Our target is macrophage migration inhibitory factor from a flowering plant (Mesangiospermae).

Here is its sequence: MPCLTLSTNVNLEGVDTSAVLAEATRVVADVIDKPQNVCLYVMVVLKGSVPICFGGTQQPAAYGELVSIGGLDPVTNKKISAGIATILSKNLSIPKSRFFLLFFDTKANPAQELAHCLHALHQE

And here is the starting minibinder: PVYMPAEALILSAKFDGRRVEITVDDGRSIVKRTLEMKDTSLDAIRREALRIAAEFLEEAARAQ

Folding the sequences together gives this model.
Amino acid sequence: MPCLTLSTNVNLEGVDTSAVLAEATRVVADVIDKPQNVCLYVMVVLKGSVPICFGGTQQPAAYGELVSIGGLDPVTNKKISAGIATILSKNLSIPKSRFFLLFFDTKANPAQELAHCLHALHQE
Amino acid sequence: PVYMPAEALILSAKFDGRRVEITVDDGRSIVKRTLEMKDTSLDAIRREALRIAAEFLEEAARAQ
């Protein structure tokens, strides 16, 4: 179960978050080609209005994490990062230079993926 | 001054058991580190990946 978590200092009020979530899900599902039909189990968490400072400024920024059991390599990571960066730039006006995405590629069981998602939701 | 990559910074942690491979990619250069870590919780791996990314960004800033 791939889990993408995105945190941004941008206020999501007035943003079509359903569209952002759907687009982000599609990017992850299309790029991660697992035999188990990964698109049914992709989770995306979007958190807005999170205080973020980067480079001494609180200008629009985002930090993301993607946890997956396999299916990640340099090519897929670049495709996912570019797709998510475009979504954030288009919908939230976040510059690509102020977006960080950390990929965790583990052979651990699905419980570690779920623990990551639950941990992200609990921490807000 | 902070180095600002032209594209989103890509961090990767690939791990199986205690062997962790961390990659930092800014679209222009790639740094790869292989570590043995006793604690392979996601929190520990995240902290290590971000530490390596900070070193990478500091070196990139000096190279400007």

Every structure and binding outcome that follows is a computer model's prediction about the interface, and none is measured.

## Candidate 1: E7D and L11H

We begin with E7D and L11H, a variant predicted to bind far less avidly than the starting design, our first incumbent. The binder's loop residue E7 only grazes the target, but L11, on its first strand, forms backbone hydrogen bonds with target L101 and F103 and rests against L102. The edited binder cannot be placed with confidence. A polar histidine may suit that greasy spot poorly, though we cannot separate the two edits.

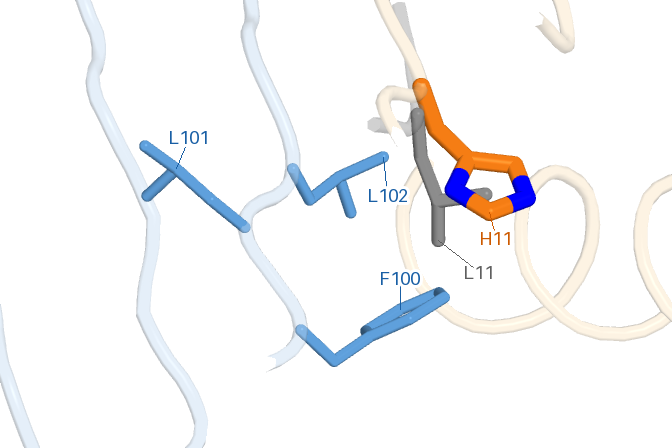
L11H beside target F100, L101 and L102, with the old side chain in gray, the new one in orange and target residues in blue. Dashes in these pictures mark polar contacts in a single prediction; the text goes by what most predictions agree on, which may be fewer bonds.

## Candidate 2: A8W

With A8W, predicted engagement with the target fades sharply. In the binder's loop, A8 touches target F99 and makes a backbone hydrogen bond with K96. Tryptophan leaves no reliable bound arrangement, perhaps because there is no room for its rings.

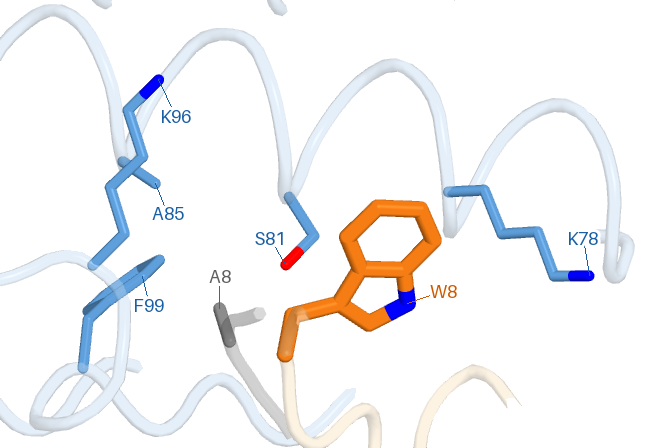
A8W among target K78, S81, A85, K96 and F99.

## Candidate 3: A8P

If we put in A8P instead, the target is predicted to find a looser partner. Proline lies against target K96 and F99, but the backbone bond to K96 disappears, plausibly because proline has no amide hydrogen to donate. Binder L57 also leaves target F100, and gains along the first strand apparently fail to compensate.

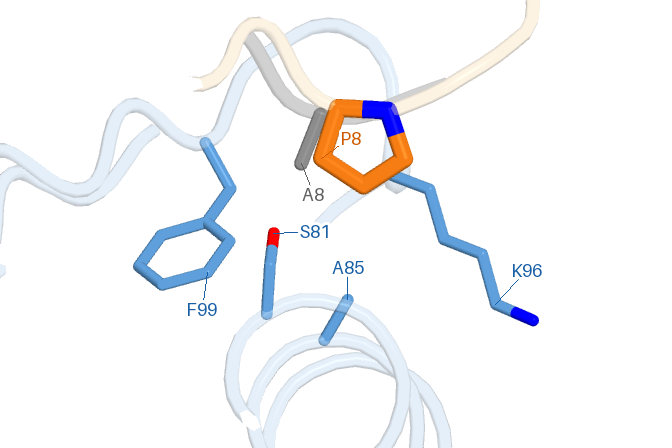
A8P with target S81, A85, K96 and F99.

## Candidate 4: I10V

The I10V variant is expected to bind less avidly than the incumbent. From the first strand, isoleucine reaches target K78, S81 and F103, whereas valine reaches only F103. That one extra carbon seems to help span the gap between the target's strand and its neighboring helix.

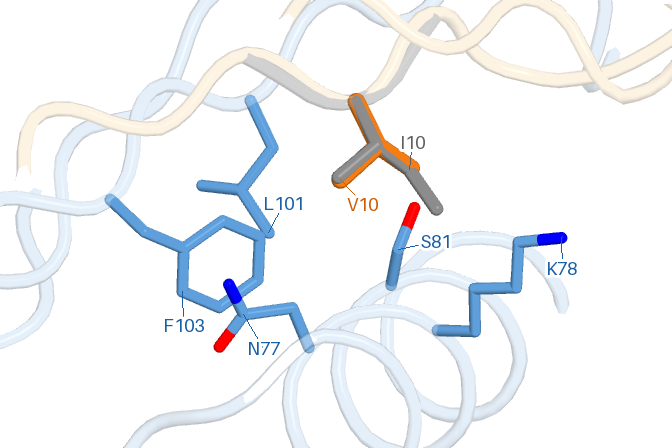
I10V near target K78, S81 and F103.

## Candidate 5: S12Y

With S12Y, engagement is predicted to intensify. Serine, also on the first strand, hardly meets the target. Tyrosine spreads over target L72, D73, P74, N77, F103 and D105, and hydrogen bonds to D105 and the backbone of L72. Its broad ring and polar tip appear well matched to this mixed surface. We carry S12Y forward.

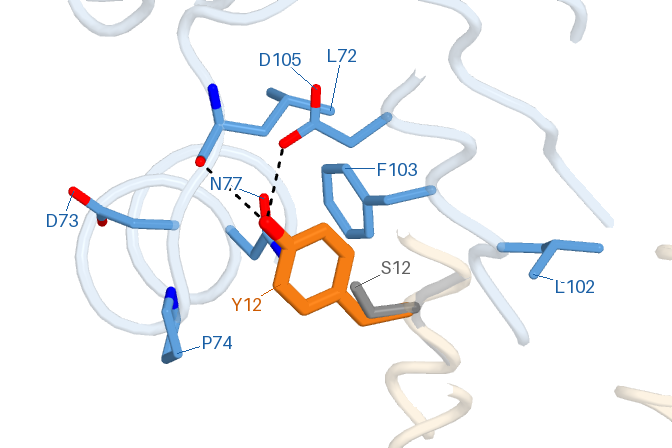
S12Y with target L72, D73, P74, N77, F103 and D105.

## Candidate 6: M4E

Build M4E into this new incumbent, and it is expected to make a looser partner. The binder's loop methionine skims target S97 and R98, while glutamate touches S97 and hydrogen bonds to it. Elsewhere, binder Y12 loses target N77. The contacts offer no clear explanation, but notice that an added hydrogen bond does not guarantee a gain.

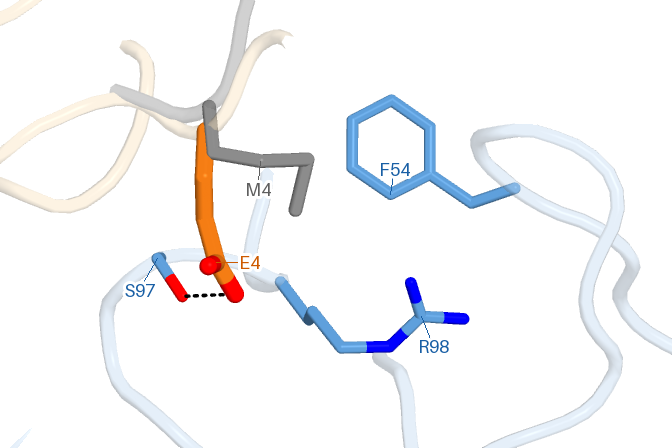
M4E near target F54, S97 and R98.

## Candidate 7: Y12L

The Y12L variant is predicted to bind far less avidly. Leucine keeps only target F103, giving up both of the tyrosine's hydrogen bonds and the rest of its packing. Binder K14 picks up a hydrogen bond to target L72 and a salt bridge to D105, apparently a poor substitute. Hydrophobic bulk alone seems insufficient here.

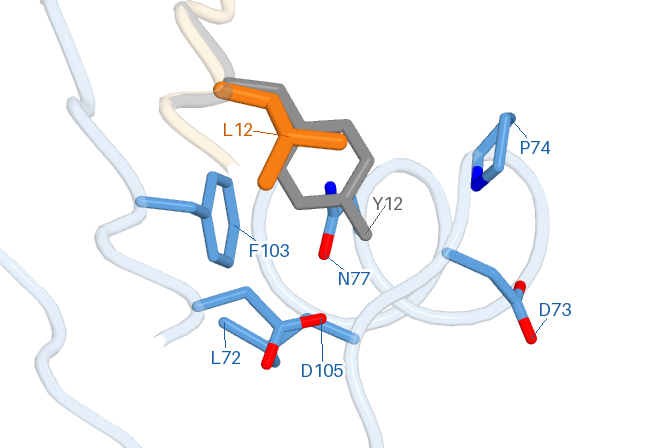
Y12L with target L72, P74, F103 and D105.

## Candidate 8: A60K

With A60K, the modelled engagement grows stronger. This position lies on the binder's helix, and neither alanine nor lysine keeps any lasting contact with the target. Elsewhere, binder V2 now meets target G55 and binder M4 settles against target S97 and R98, while binder Y12 loses target N77. The benefit may be indirect, and the contacts don't tell us how it arises. A60K joins S12Y in the incumbent.

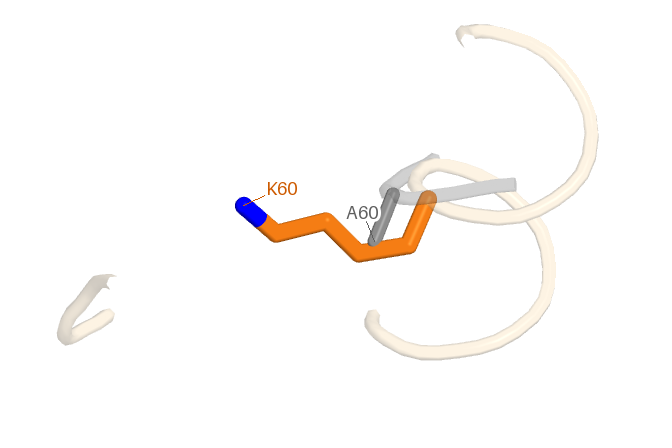
A60K, with no target residue near enough to draw.

## Candidate 9: A13V and D25W

Introduce A13V and D25W together, and the target is predicted to find a much looser partner. On the first strand, valine keeps the backbone bonds to target F103 and D105 and adds contact with F104. On the second, tryptophan leans on target K78 but cannot retain the aspartate's salt bridge to it. Binder Y12, K14 and D16 each lose a contact too. The cause could be crowding, the missing charge, or both.

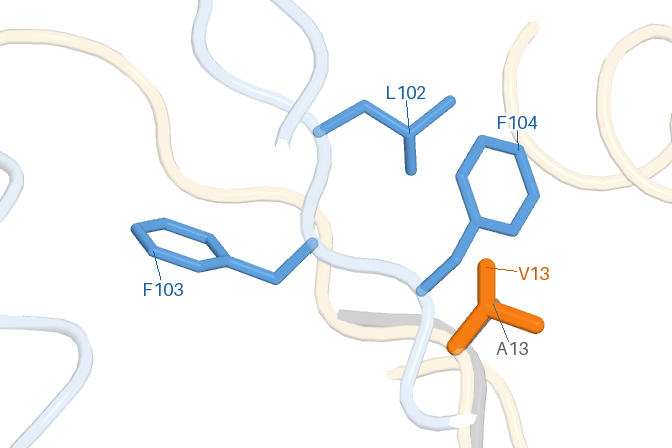
A13V beside target L102, F103 and F104.

## Candidate 10: P5R and L50F

The variant with P5R and L50F is expected to bind far less avidly than the incumbent. Both original residues sit at the fringe of the interface. The loop arginine now hydrogen bonds to the backbone of target S97, and the helix phenylalanine rests on target Y63. However, binder V2 and M4 lose their recently gained contacts, which may outweigh these additions. We cannot say which edit is responsible.

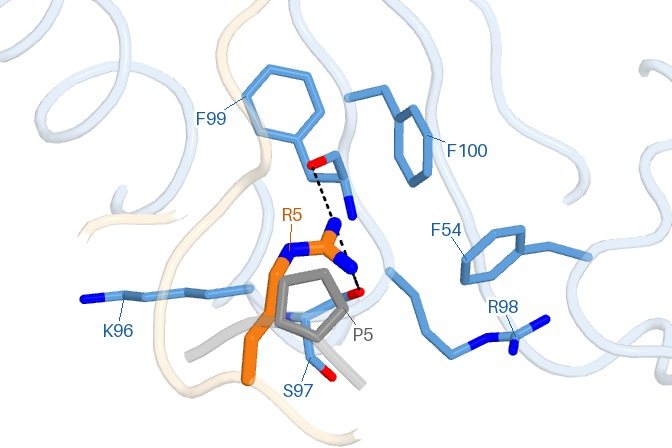
P5R near target F54, S97, R98 and F100.

## Candidate 11: F15E

With F15E, the computed engagement weakens. This first-strand phenylalanine covers target F104, D105 and T106. Glutamate preserves the backbone bond to target D105 and adds a hydrogen bond to T106, but loses that packing, and binder D16 and R46 each shed a contact. The aromatic cover seems worth more than the new polar bond.

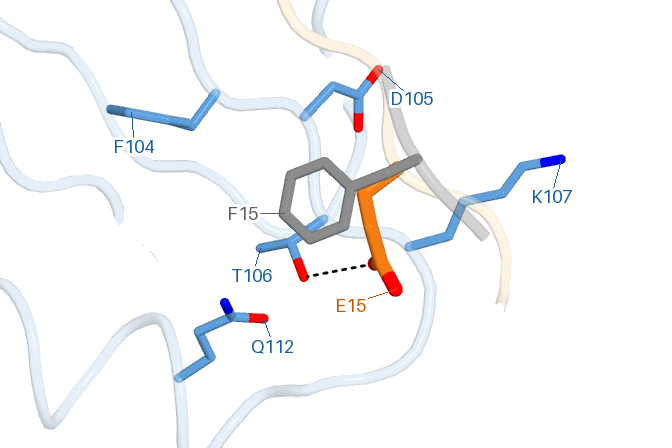
F15E with target F104, D105, T106 and K107.

## Candidate 12: A8L

If A8L goes into the binder, it is expected to make a far looser partner. Alanine sits against target F99, whereas leucine meets S81 and A85 on the target's helix. Next door, binder L9 loses its backbone bond to target F99, and binder V2 and M4 lose contacts. As with tryptophan, size is the probable trouble, here prying at the end of the paired strands.

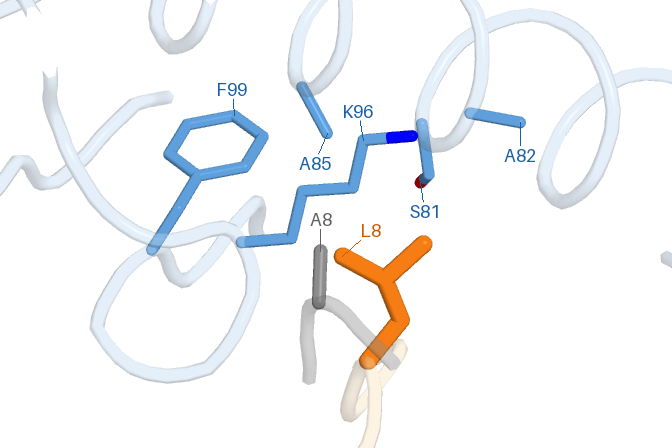
A8L among target S81, A85, K96 and F99.

## Candidate 13: A13Y and L42N

The variant carrying A13Y and L42N is predicted to bind less avidly. Tyrosine reaches target F104 and A108, but the alanine's backbone bond to target F103 is gone. On the binder's helix, asparagine keeps target F104 and trades packing against Q112 and H116 for a hydrogen bond to Q112. Binder F15 gains contacts while Y12 lets go of target L72. Together, the edits appear to rearrange the interface at a net cost.

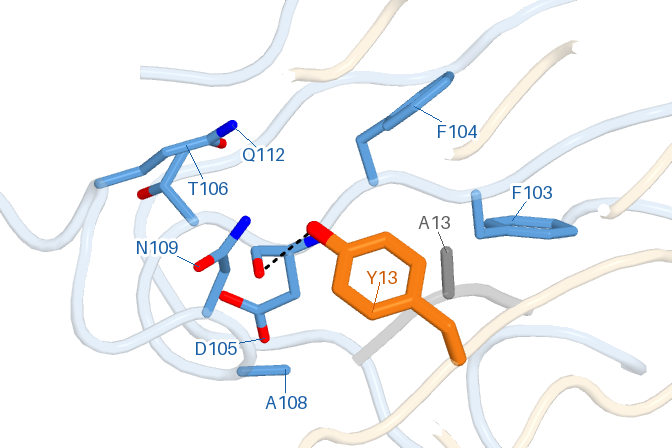
A13Y with target F103, F104, D105 and A108.

## Candidate 14: L9G and Y12L

With L9G and Y12L, predicted engagement falls away steeply, and the model finds no dependable placement. In the incumbent, L9 pairs with the backbone of target F99 and L101 and lies against F100. Glycine removes that side chain and may make the strand too flexible. Y12L was already very costly alone, so the glycine's share is uncertain.

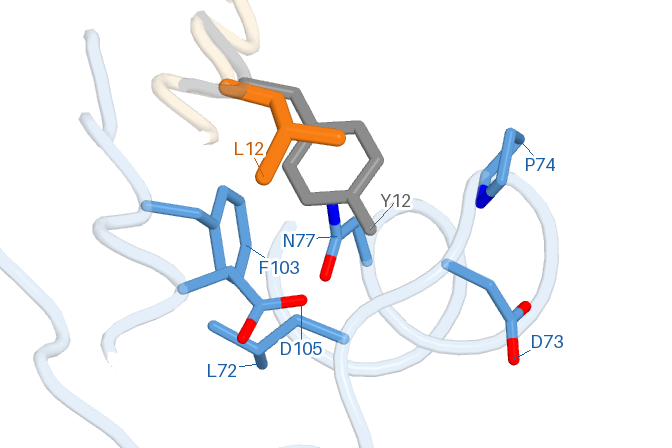
Y12L near target L72, D73, P74 and D105.

## Candidate 15: A13L

Make the single edit A13L, and the target is predicted to find a much looser partner. Leucine retains the backbone bonds to target F103 and D105 and adds packing against L102 and F104. Yet binder I45 loses target F104, and binder K14 and D16 lose target D105 and K107, respectively. A larger residue here seems to displace its neighbors, a reading that also fits the valine and tyrosine candidates.

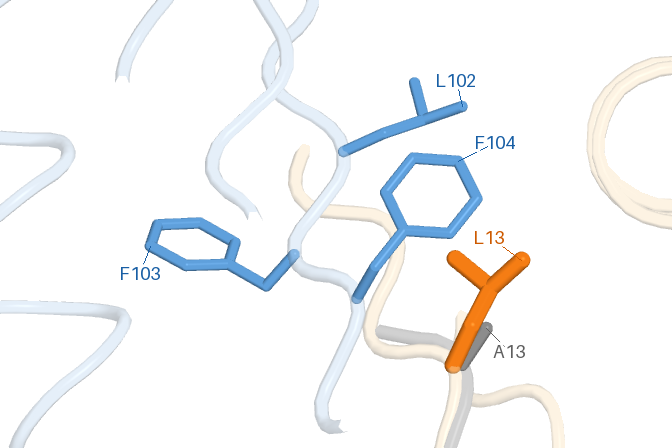
A13L beside target L102, F103 and F104.

## Candidate 16: I45F

The I45F variant is expected to bind less avidly than the incumbent. From the binder's helix, isoleucine touches target F104, and phenylalanine reaches L102 as well. Binder L57 gains target F54, but binder Y12 loses its contacts with target D73 and D105, including the hydrogen bond to D105. The larger ring may shift the binder enough to unsettle that tyrosine.

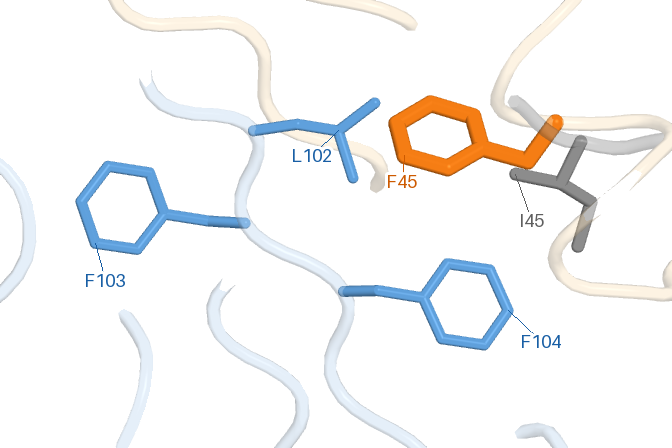
I45F with target L102, F103 and F104.

## Candidate 17: A8P and L50H

With A8P and L50H, the modelled engagement intensifies. On the binder's helix, leucine only brushes target Y63, while histidine both rests against it and hydrogen bonds to it. In the loop, proline keeps target F99 and adds K96. Binder M4 loses target S97, and binder Y12 loses target F103.

Recall that A8P alone was unfavorable. This incumbent already lacks the backbone bond to target K96, so proline may now have less to lose. Histidine is a plausible source of the gain, but it is never tested alone. We keep both edits.

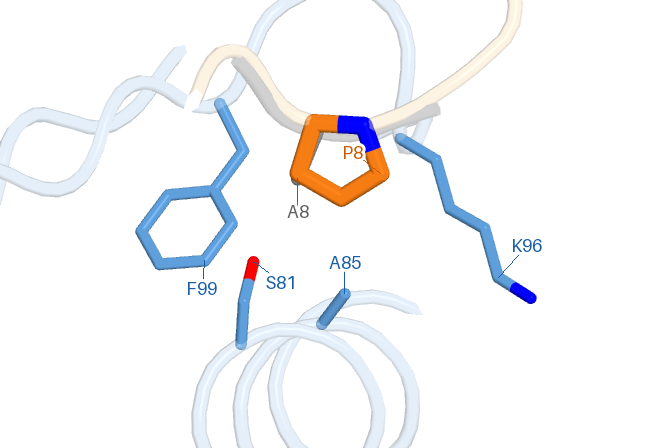
A8P near target S81, A85, K96 and F99.

## The final design

Our best design carries A8P, S12Y, L50H and A60K. It has a confidently modelled interface and is predicted to bind far better than the starting design.

Here is its sequence: PVYMPAEPLILYAKFDGRRVEITVDDGRSIVKRTLEMKDTSLDAIRREAHRIAAEFLEEKARAQ

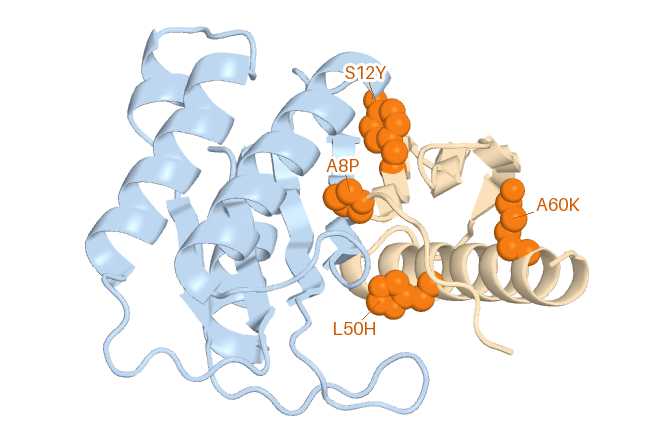
The whole final complex, with the target in pale blue, the binder in pale orange and the side chains that differ from the start as orange spheres.

So what does this target want? The predictions favor a binder strand that pairs with the target's backbone from F99 to D105, through binder L9, L11, A13 and F15. Along that strand, they prefer isoleucine's reach at 10, tyrosine's ring and hydroxyl at 12, a small alanine at 13 and an aromatic ring at 15.

The favored design also covers target F100, L102 and F104 with the hydrophobic helix residues L42, I45, A49 and L57. It keeps salt bridges from binder D25 and R46 to target K78 and E65, respectively. Histidine at binder position 50 is favored alongside proline at 8, and lysine at 60 helps for reasons that remain unclear.

The predictions argue against bulky side chains at binder positions 8 and 13, a ring at 45, and trading established packing for an isolated hydrogen bond. Whenever an edit adds a contact, check what the rest of the binder gives up.